A binder to the Acinetobacter HK97 gp10 family phage protein had to reconcile three kinds of chemistry at one site: an exposed strand edge offering backbone hydrogen bonds, a hydrophobic face formed by helices, and a rim rich in arginine. All structures and outcomes described here were computed predictions, not laboratory measurements.

Target sequence: MDSFSIWQGEQQVTQKLRLLADKKVVRRITRKAARRGMNIVRNEARQNAKMIDDPETAANIAKNIKVASGRVRNKDVISMRVGVDGGAAFNGRPAKITSGGDTRHWRFIELGTAYIPAIPFMRIAFYNNIDSVISTFAQVFSDELDLELAKL

Starting minibinder, 63 residues: MDEEFEKAVEEVLEEMEEEGYEIEEVFINPEDEENGIYILLVALKKKNSDDPPFFEMPVWKKK

Backbone model:
Amino acid sequence: MDSFSIWQGEQQVTQKLRLLADKKVVRRITRKAARRGMNIVRNEARQNAKMIDDPETAANIAKNIKVASGRVRNKDVISMRVGVDGGAAFNGRPAKITSGGDTRHWRFIELGTAYIPAIPFMRIAFYNNIDSVISTFAQVFSDELDLELAKL
Amino acid sequence: MDEEFEKAVEEVLEEMEEEGYEIEEVFINPEDEENGIYILLVALKKKNSDDPPFFEMPVWKKK
């Protein structure tokens, strides 16, 4: 093995360690990987909701199922949330403008009422995919780190 | 599960409770993988509300 090949191997290890120490790089990759993981939940929940939505109304629950960043005070933590945009509260206020319209009735479908059996389209999508979200995060994170390393 | 991870989990859950949520379920994957990343999957319910839960994925790097 010549000295050039050894030097390149040491440079790659150093560059990977530097990338993992770079908070901006790690945060960007983490956010992307977490979004890809939570998209699995969103996609299944959207499919479940399409079986519920009335295509003849403006209200479209599937269009309101979204992945968004959650809020945490600890800057070292990235959080992704999946949920139905526009909330579920009927508190006398106008509905939030959302891509699927006023879908606040989704809580009655998810939880059911005395007259309507529950169809827990969000909970089922979440609980069915715990392992898939985690494994997808790990795969995307590793792939994105390798892409950053290749740019050096 | 090490003490640094447990402390970080407690801090994240405490912040969520301070923001007005109840923690309904937590799935912990304390994977000390090649990249040292911690993952939670959390079902949150708004306190004093009949609204359905939210689902969050907090993620952070092991120090």

In the starting model, the binder's third strand paired with the target strand from Ile78 to Val82, while its first two strands covered the hydrophobic face. Each round mutated the parent, meaning the best design so far. Residues below belong to the binder unless assigned to the target.

## Round 1

Given Val12Trp, Asp51Tyr and Glu56Met, predicted binding dropped sharply. Loop residue 51 exchanged its salt bridge with target Arg107 for contact with target Ala88. On the third strand, Met56 still lay against target Arg81 but lacked glutamate's salt bridge to it and hydrogen bond to target Ser79. In the helix, Trp12 lost valine's contact with target Val77. Removing two acids from a basic rim probably contributed.

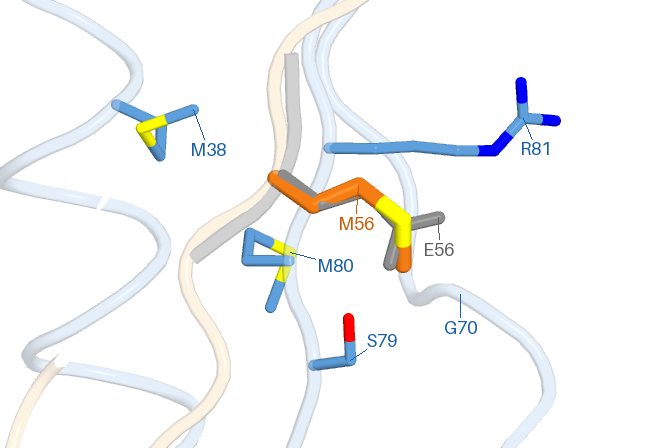
Glu56Met near target Ser79 and Arg81, with the old side chain gray, the new one orange and target residues blue. In every panel, a dashed line is a polar contact in that particular model; the text goes by what most predictions agree on, which may be fewer bonds.

## Round 2

In essence, Glu15Lys, Tyr21Glu and Met57Tyr pushed modelled binding downward. The binder adopted a different pose, in which helix residue 15 lost its hydrogen bond to the target Arg73 backbone and neither Glu21 nor Tyr57 made lasting contact. Third-strand Met57 had nestled among target Ala34, Met38, Val133 and Phe137, a hydrophobic recess perhaps unsuited to a rigid ring with a polar tip.

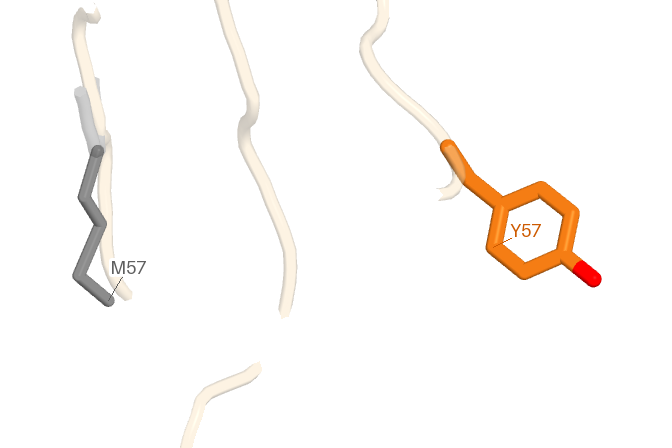
Met57Tyr, with the old binder laid onto the new pose.

## Round 3

For the Asp51Ile, Pro52Glu and Glu56Arg variant, binding was expected to be far weaker than the parent's. Ile51 met target Leu111 but surrendered the salt bridge to target Arg107. Glu52 touched target Gly87 and, of proline's partners, kept only target Trp106. Arg56 placed positive charge beside target Arg81, plausibly turning attraction into repulsion.

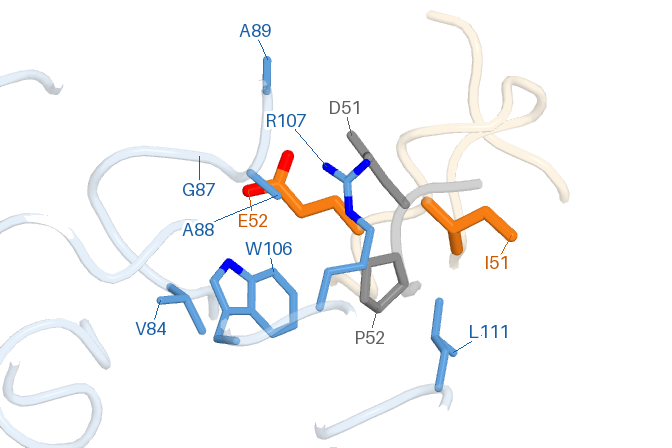
Pro52Glu and Asp51Ile near target Gly87, Trp106, Arg107 and Leu111.

## Round 4

Val12Met, Tyr21Glu and Phe54Asp were considered next; relative to the parent, predicted affinity was lowered. Met12 preserved contact with target Val77. However, Asp54 only grazed target Arg81, against which the third-strand phenylalanine had rested, and Glu21 lost tyrosine's faint contact there. Neither new acid formed a salt bridge, suggesting that opposite charge alone could not replace an aromatic surface.

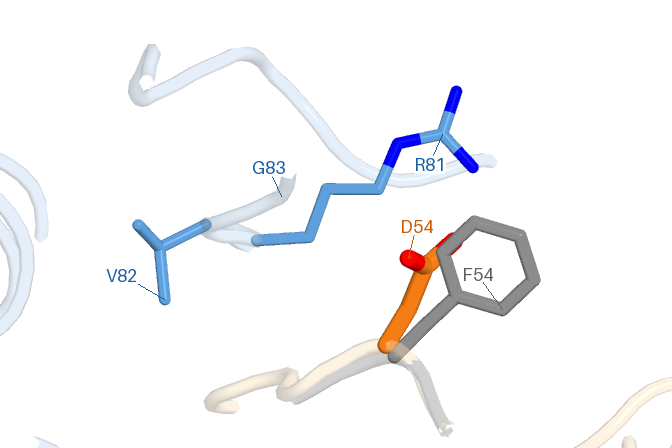
Phe54Asp beside target Arg81, Val82 and Gly83.

## Round 5

In the Glu19Val and Pro53Thr variant, computed recognition of the target was much poorer. No reliable pose emerged, so the new contacts were unknown. Valine could not have kept the salt bridge from helix residue 19 to target Arg73. Pro53 had only brushed target Trp106, although its ring may have stiffened the approach to the third strand.

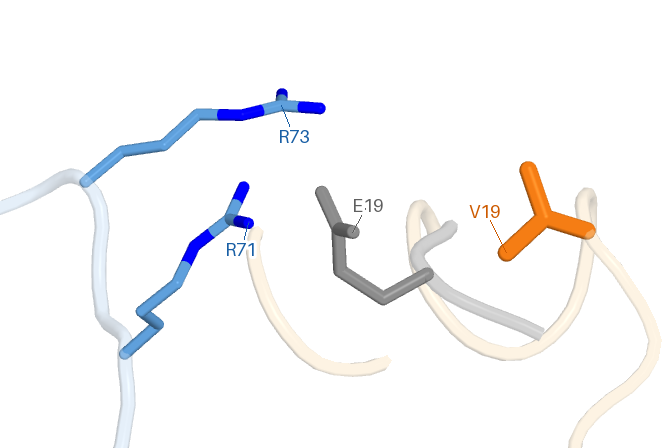
Glu19Val laid onto the parent's pose, near target Arg71 and Arg73.

## Round 6

The single mutation Pro52Arg was predicted to underperform the parent by a wide margin, and the binder could not be placed with confidence. This loop proline had fitted against target Trp106, Arg107, Glu110 and Leu111. Together with round 3, the result suggested that its compact ring and constrained backbone suited this patch better than a flexible side chain of either charge.

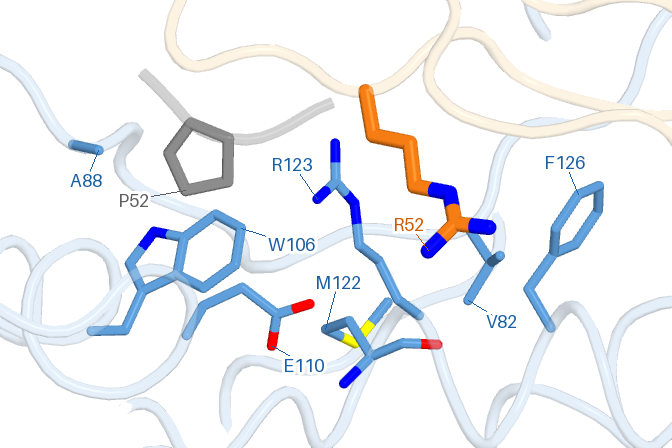
Pro52Arg laid onto the parent's pose, near target Trp106, Glu110 and Arg123.

## Round 7

With Phe27Ile and Glu34Tyr, modelled binding fell. On the first strand, Ile27 retained target Tyr127 and Ile130 but no longer reached target Phe126, consistent with a smaller side chain covering less of the hydrophobic face. Loop residue 34 traded a salt bridge with target Lys16 for contact with target Ala138. Either loss could have been responsible.

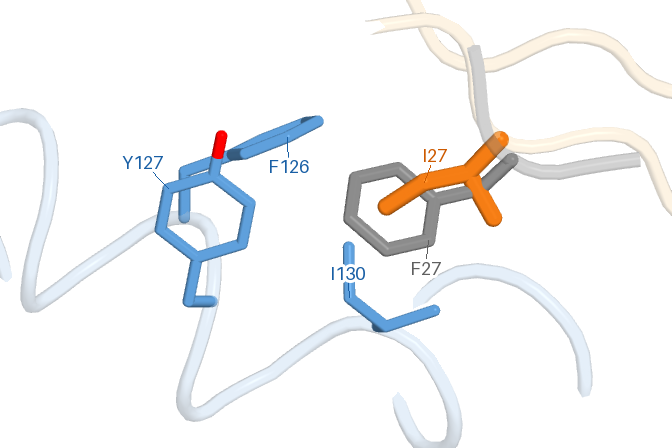
Phe27Ile beside target Phe126, Tyr127 and Ile130.

## Round 8

Taken together, Ile39Val, Leu41Phe and Asp50Pro drove predicted binding steeply downward, leaving no trustworthy pose. On the parent's second strand, Ile39 had touched target Ile134 and Phe137, while Leu41 sat among target Phe126, Ile130, Val133 and Ile134. Shrinking one and enlarging the other may have spoiled that fit, though Pro50 could also have distorted its loop.

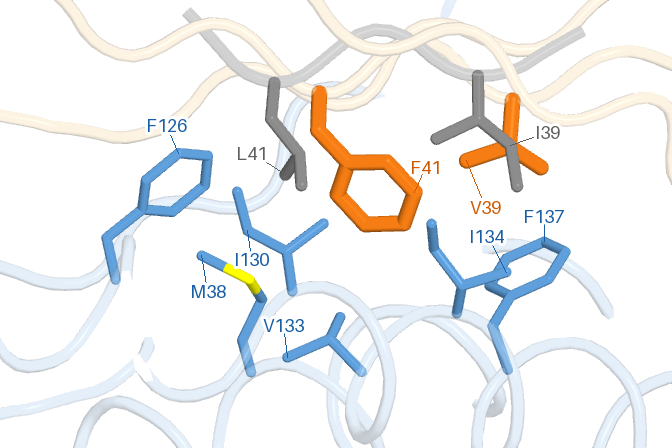
Leu41Phe and Ile39Val with target Phe126, Ile130, Val133, Ile134 and Phe137.

## Round 9

For the Glu19Arg variant, binding was expected to be stronger than the parent's. This helix position gave up its salt bridge with target Arg73, instead lying along target Arg71 and hydrogen bonding to its backbone. Arginine's reach and ability to donate to a carbonyl apparently outweighed the nearby positive charge. The variant became the parent.

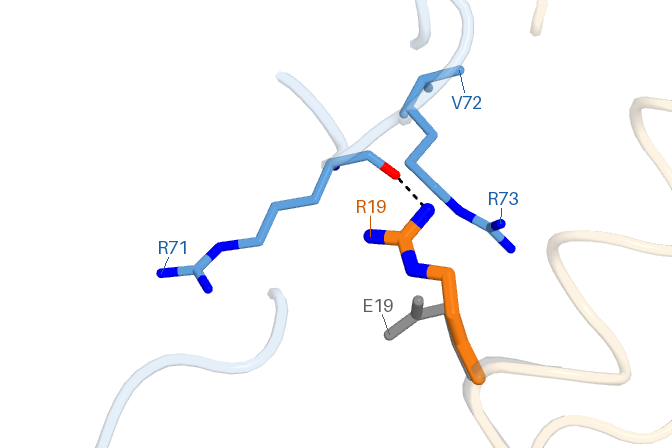
Glu19Arg beside target Arg71, Val72 and Arg73.

## Round 10

When Arg19Ser, Pro52Tyr and Met57Lys were considered, computed affinity was greatly lowered relative to the new parent. The binder docked differently: Ser19 lost the hold on target Arg71, and Tyr52 and Lys57 found no stable partners. Burying a charge in methionine's hydrophobic recess would probably have been costly, but that effect was not separated from the other two.

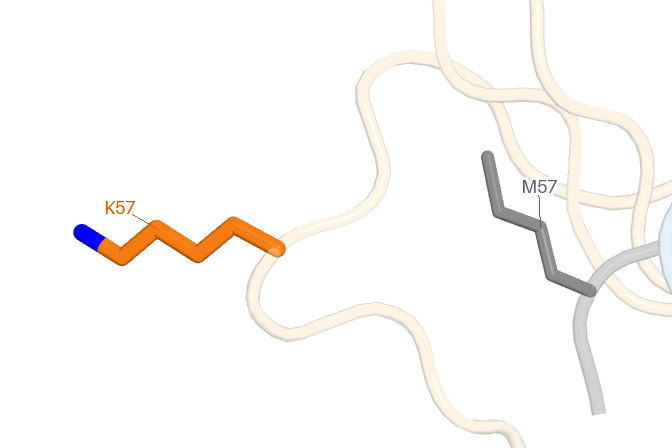
Met57Lys, with the old binder laid onto the new pose.

## Round 11

In the Phe27Tyr and Phe55Trp variant, predicted recognition was poorer. Tyr27 kept the same neighbours. Third-strand Trp55 preserved the backbone hydrogen bond to target Val82, but exchanged target Met122 for target Tyr127. The contacts did not clearly explain the decline; an added hydroxyl or a larger ring may have fitted the hydrophobic face less well.

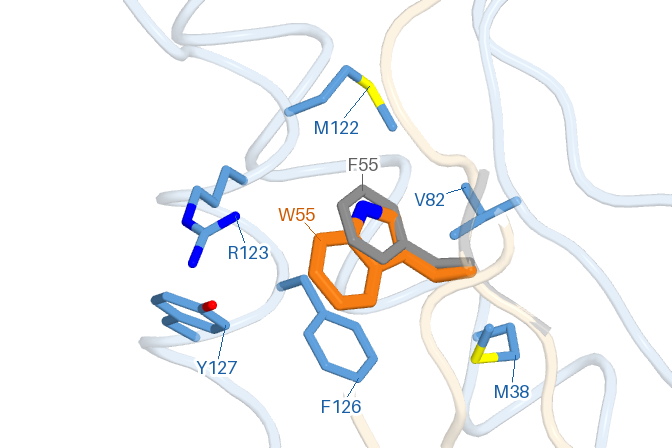
Phe55Trp among target Val82, Met122, Arg123, Phe126 and Tyr127.

## Round 12

The pair Asp51Glu and Pro58Val underperformed the parent in predicted binding. The longer acid still touched target Arg107 but no longer formed the salt bridge. On the third strand, Val58 merely skimmed target Val77, Ile78 and Ser79, as proline had, and so seemed to offer nothing in return.

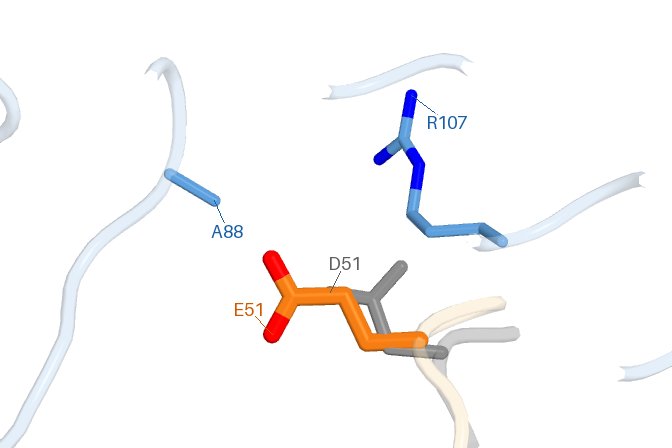
Asp51Glu near target Ala88 and Arg107.

## Round 13

Given Arg19Ala, Phe54Ala and Lys61Arg, computed binding dropped markedly, and the pose shifted. The short alanines lost the hydrogen bond to target Arg71 and most of the contact between position 54 and target Arg81. At the end of the third strand, Arg61 hydrogen bonded to the target Leu20 backbone but left target Val26, apparently too little compensation.

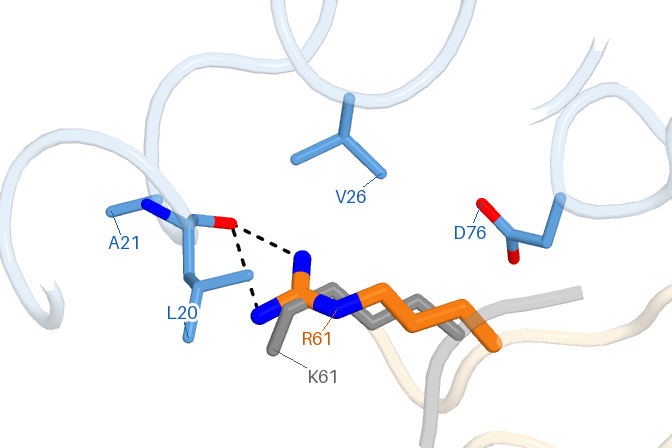
Lys61Arg near target Leu20, Ala21, Val26 and Asp76.

## Round 14

Overall, Glu31Phe and Asp51Glu pushed predicted binding upward. First-strand Glu31 had lacked a steady partner, whereas phenylalanine lay against target Phe137, Ala138 and Phe141. Position 51 again lost its salt bridge, although Asp50 now met target Arg107. Since Asp51Glu had also appeared in the unfavorable round 12, wider hydrophobic coverage was the likelier explanation, but neither mutation was tested alone. Both were carried forward.

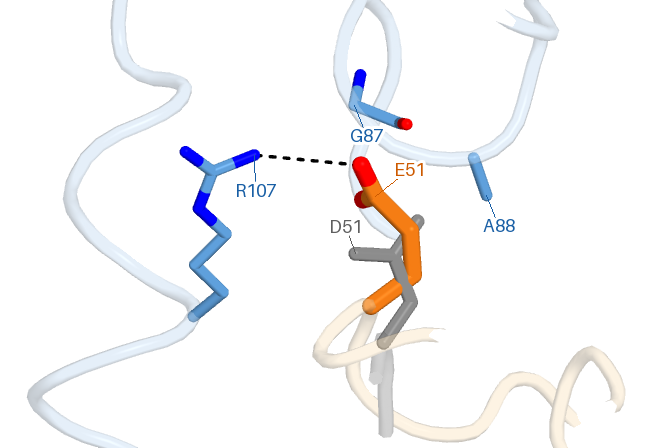
Asp51Glu near target Gly87, Ala88 and Arg107.

## Round 15

For the Asn29Tyr, Ala43Glu and Pro58Phe variant, expected binding was stronger than the parent's. Phe58 rested on target Val72, Val77 and Ser79, where the smaller proline and valine had made only glancing contact. Second-strand Glu43 replaced alanine's contact with target Phe126 by a hydrogen bond to target Tyr127, while first-strand Tyr29 kept asparagine's partner, target Ile134. Elsewhere, Tyr21 gained a hydrogen bond to the target Ala89 backbone. All three mutations entered the parent, their separate contributions unresolved.

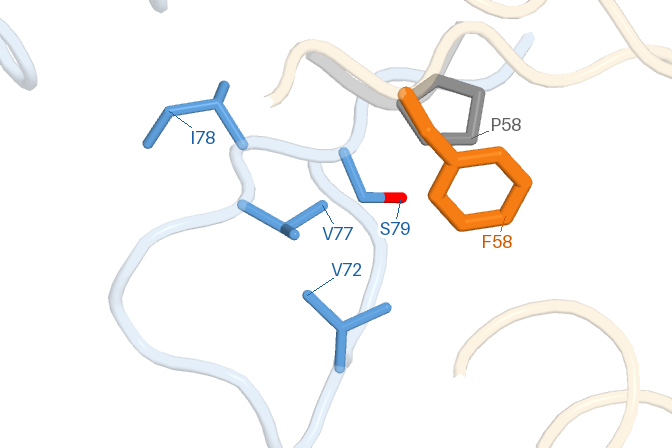
Pro58Phe beside target Val72, Val77, Ile78 and Ser79.

## Round 16

Glu18Arg, Arg19Pro and Tyr29Arg were then considered, and modelled affinity fell far below the parent's. Arg18 abandoned the salt bridge with target Arg73 for hydrogen bonds to target Arg71 and Ser79, approaching the like charge of target Arg81. Pro19 made no lasting contact and may have disturbed the helix, whose Glu15 also lost its partners. Arg29 set a charge against hydrophobic target Ile134.

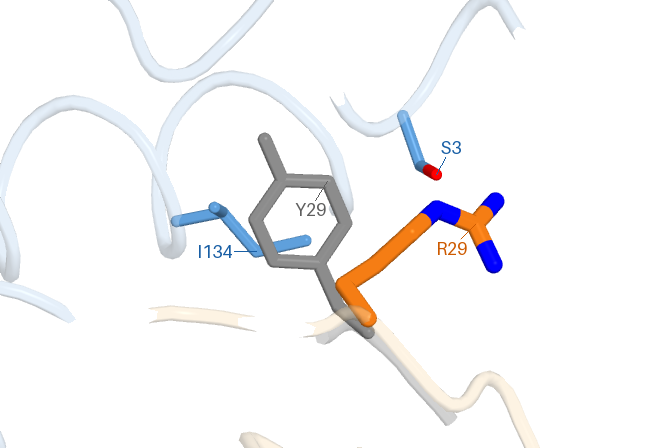
Tyr29Arg near target Ser3 and Ile134.

## Round 17

In the Glu43Tyr and Glu56Val variant, recognition was predicted to be poorer. Tyr43 hydrogen bonded to target Glu110 in place of target Tyr127, and Tyr21 lost target Ala89. Val56, like methionine earlier, touched target Arg81 without the salt bridge or the hydrogen bond to target Ser79, again implying a preference for a carboxylate there.

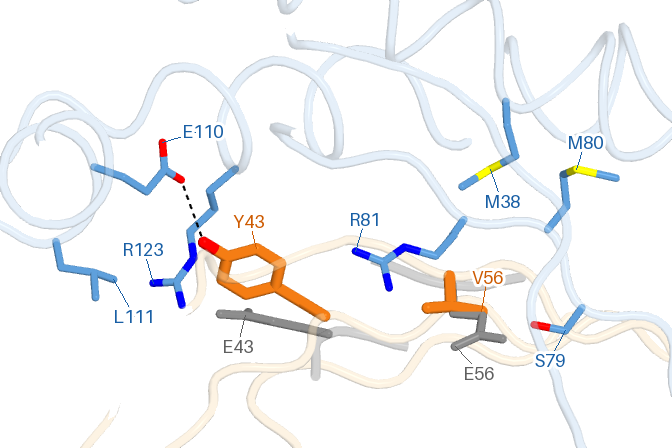
Glu56Val and Glu43Tyr with target Ser79, Arg81, Glu110 and Arg123.

## The resulting design

The best design was that of round 15, predicted to bind far better than the start. It carried Glu19Arg, Asn29Tyr, Glu31Phe, Ala43Glu, Asp51Glu and Pro58Phe.

Final sequence: MDEEFEKAVEEVLEEMEERGYEIEEVFIYPFDEENGIYILLVELKKKNSDEPPFFEMFVWKKK

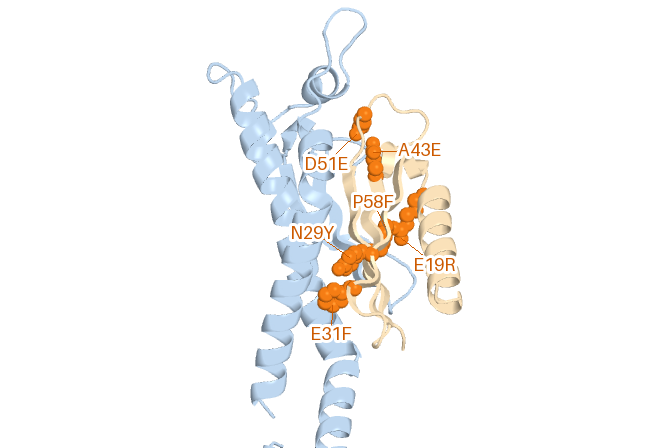
The final complex, with the target pale blue, the binder pale orange and side chains that differ from the start as orange spheres.

## Preferences of the site

The predictions favored a strand paired with the target's edge through the backbones of Phe55, Met57, Val59 and Lys61. Against the target's helices, they favored closely fitting hydrophobic side chains: phenylalanine at 27, 31 and 55, leucine at 41 and methionine at 57. Aromatic rings at 54 and 58 covered the other face of the target strand, and Pro52 fitted beside target Trp106.

At the rim, the models preferred specifically placed polar groups: Glu56 at target Ser79 and Arg81, Glu18 at target Arg73, Glu43 at target Tyr127, and Arg19 at the target Arg71 backbone. Only Pro52Arg and Glu19Arg were examined singly, so the other preferences remained inferences from combinations. Within that limit, the predictions argued against replacing Pro52, removing the acid at 56 or the ring at 54, placing proline in the helix, and resizing or charging the side chains already fitted to the hydrophobic face.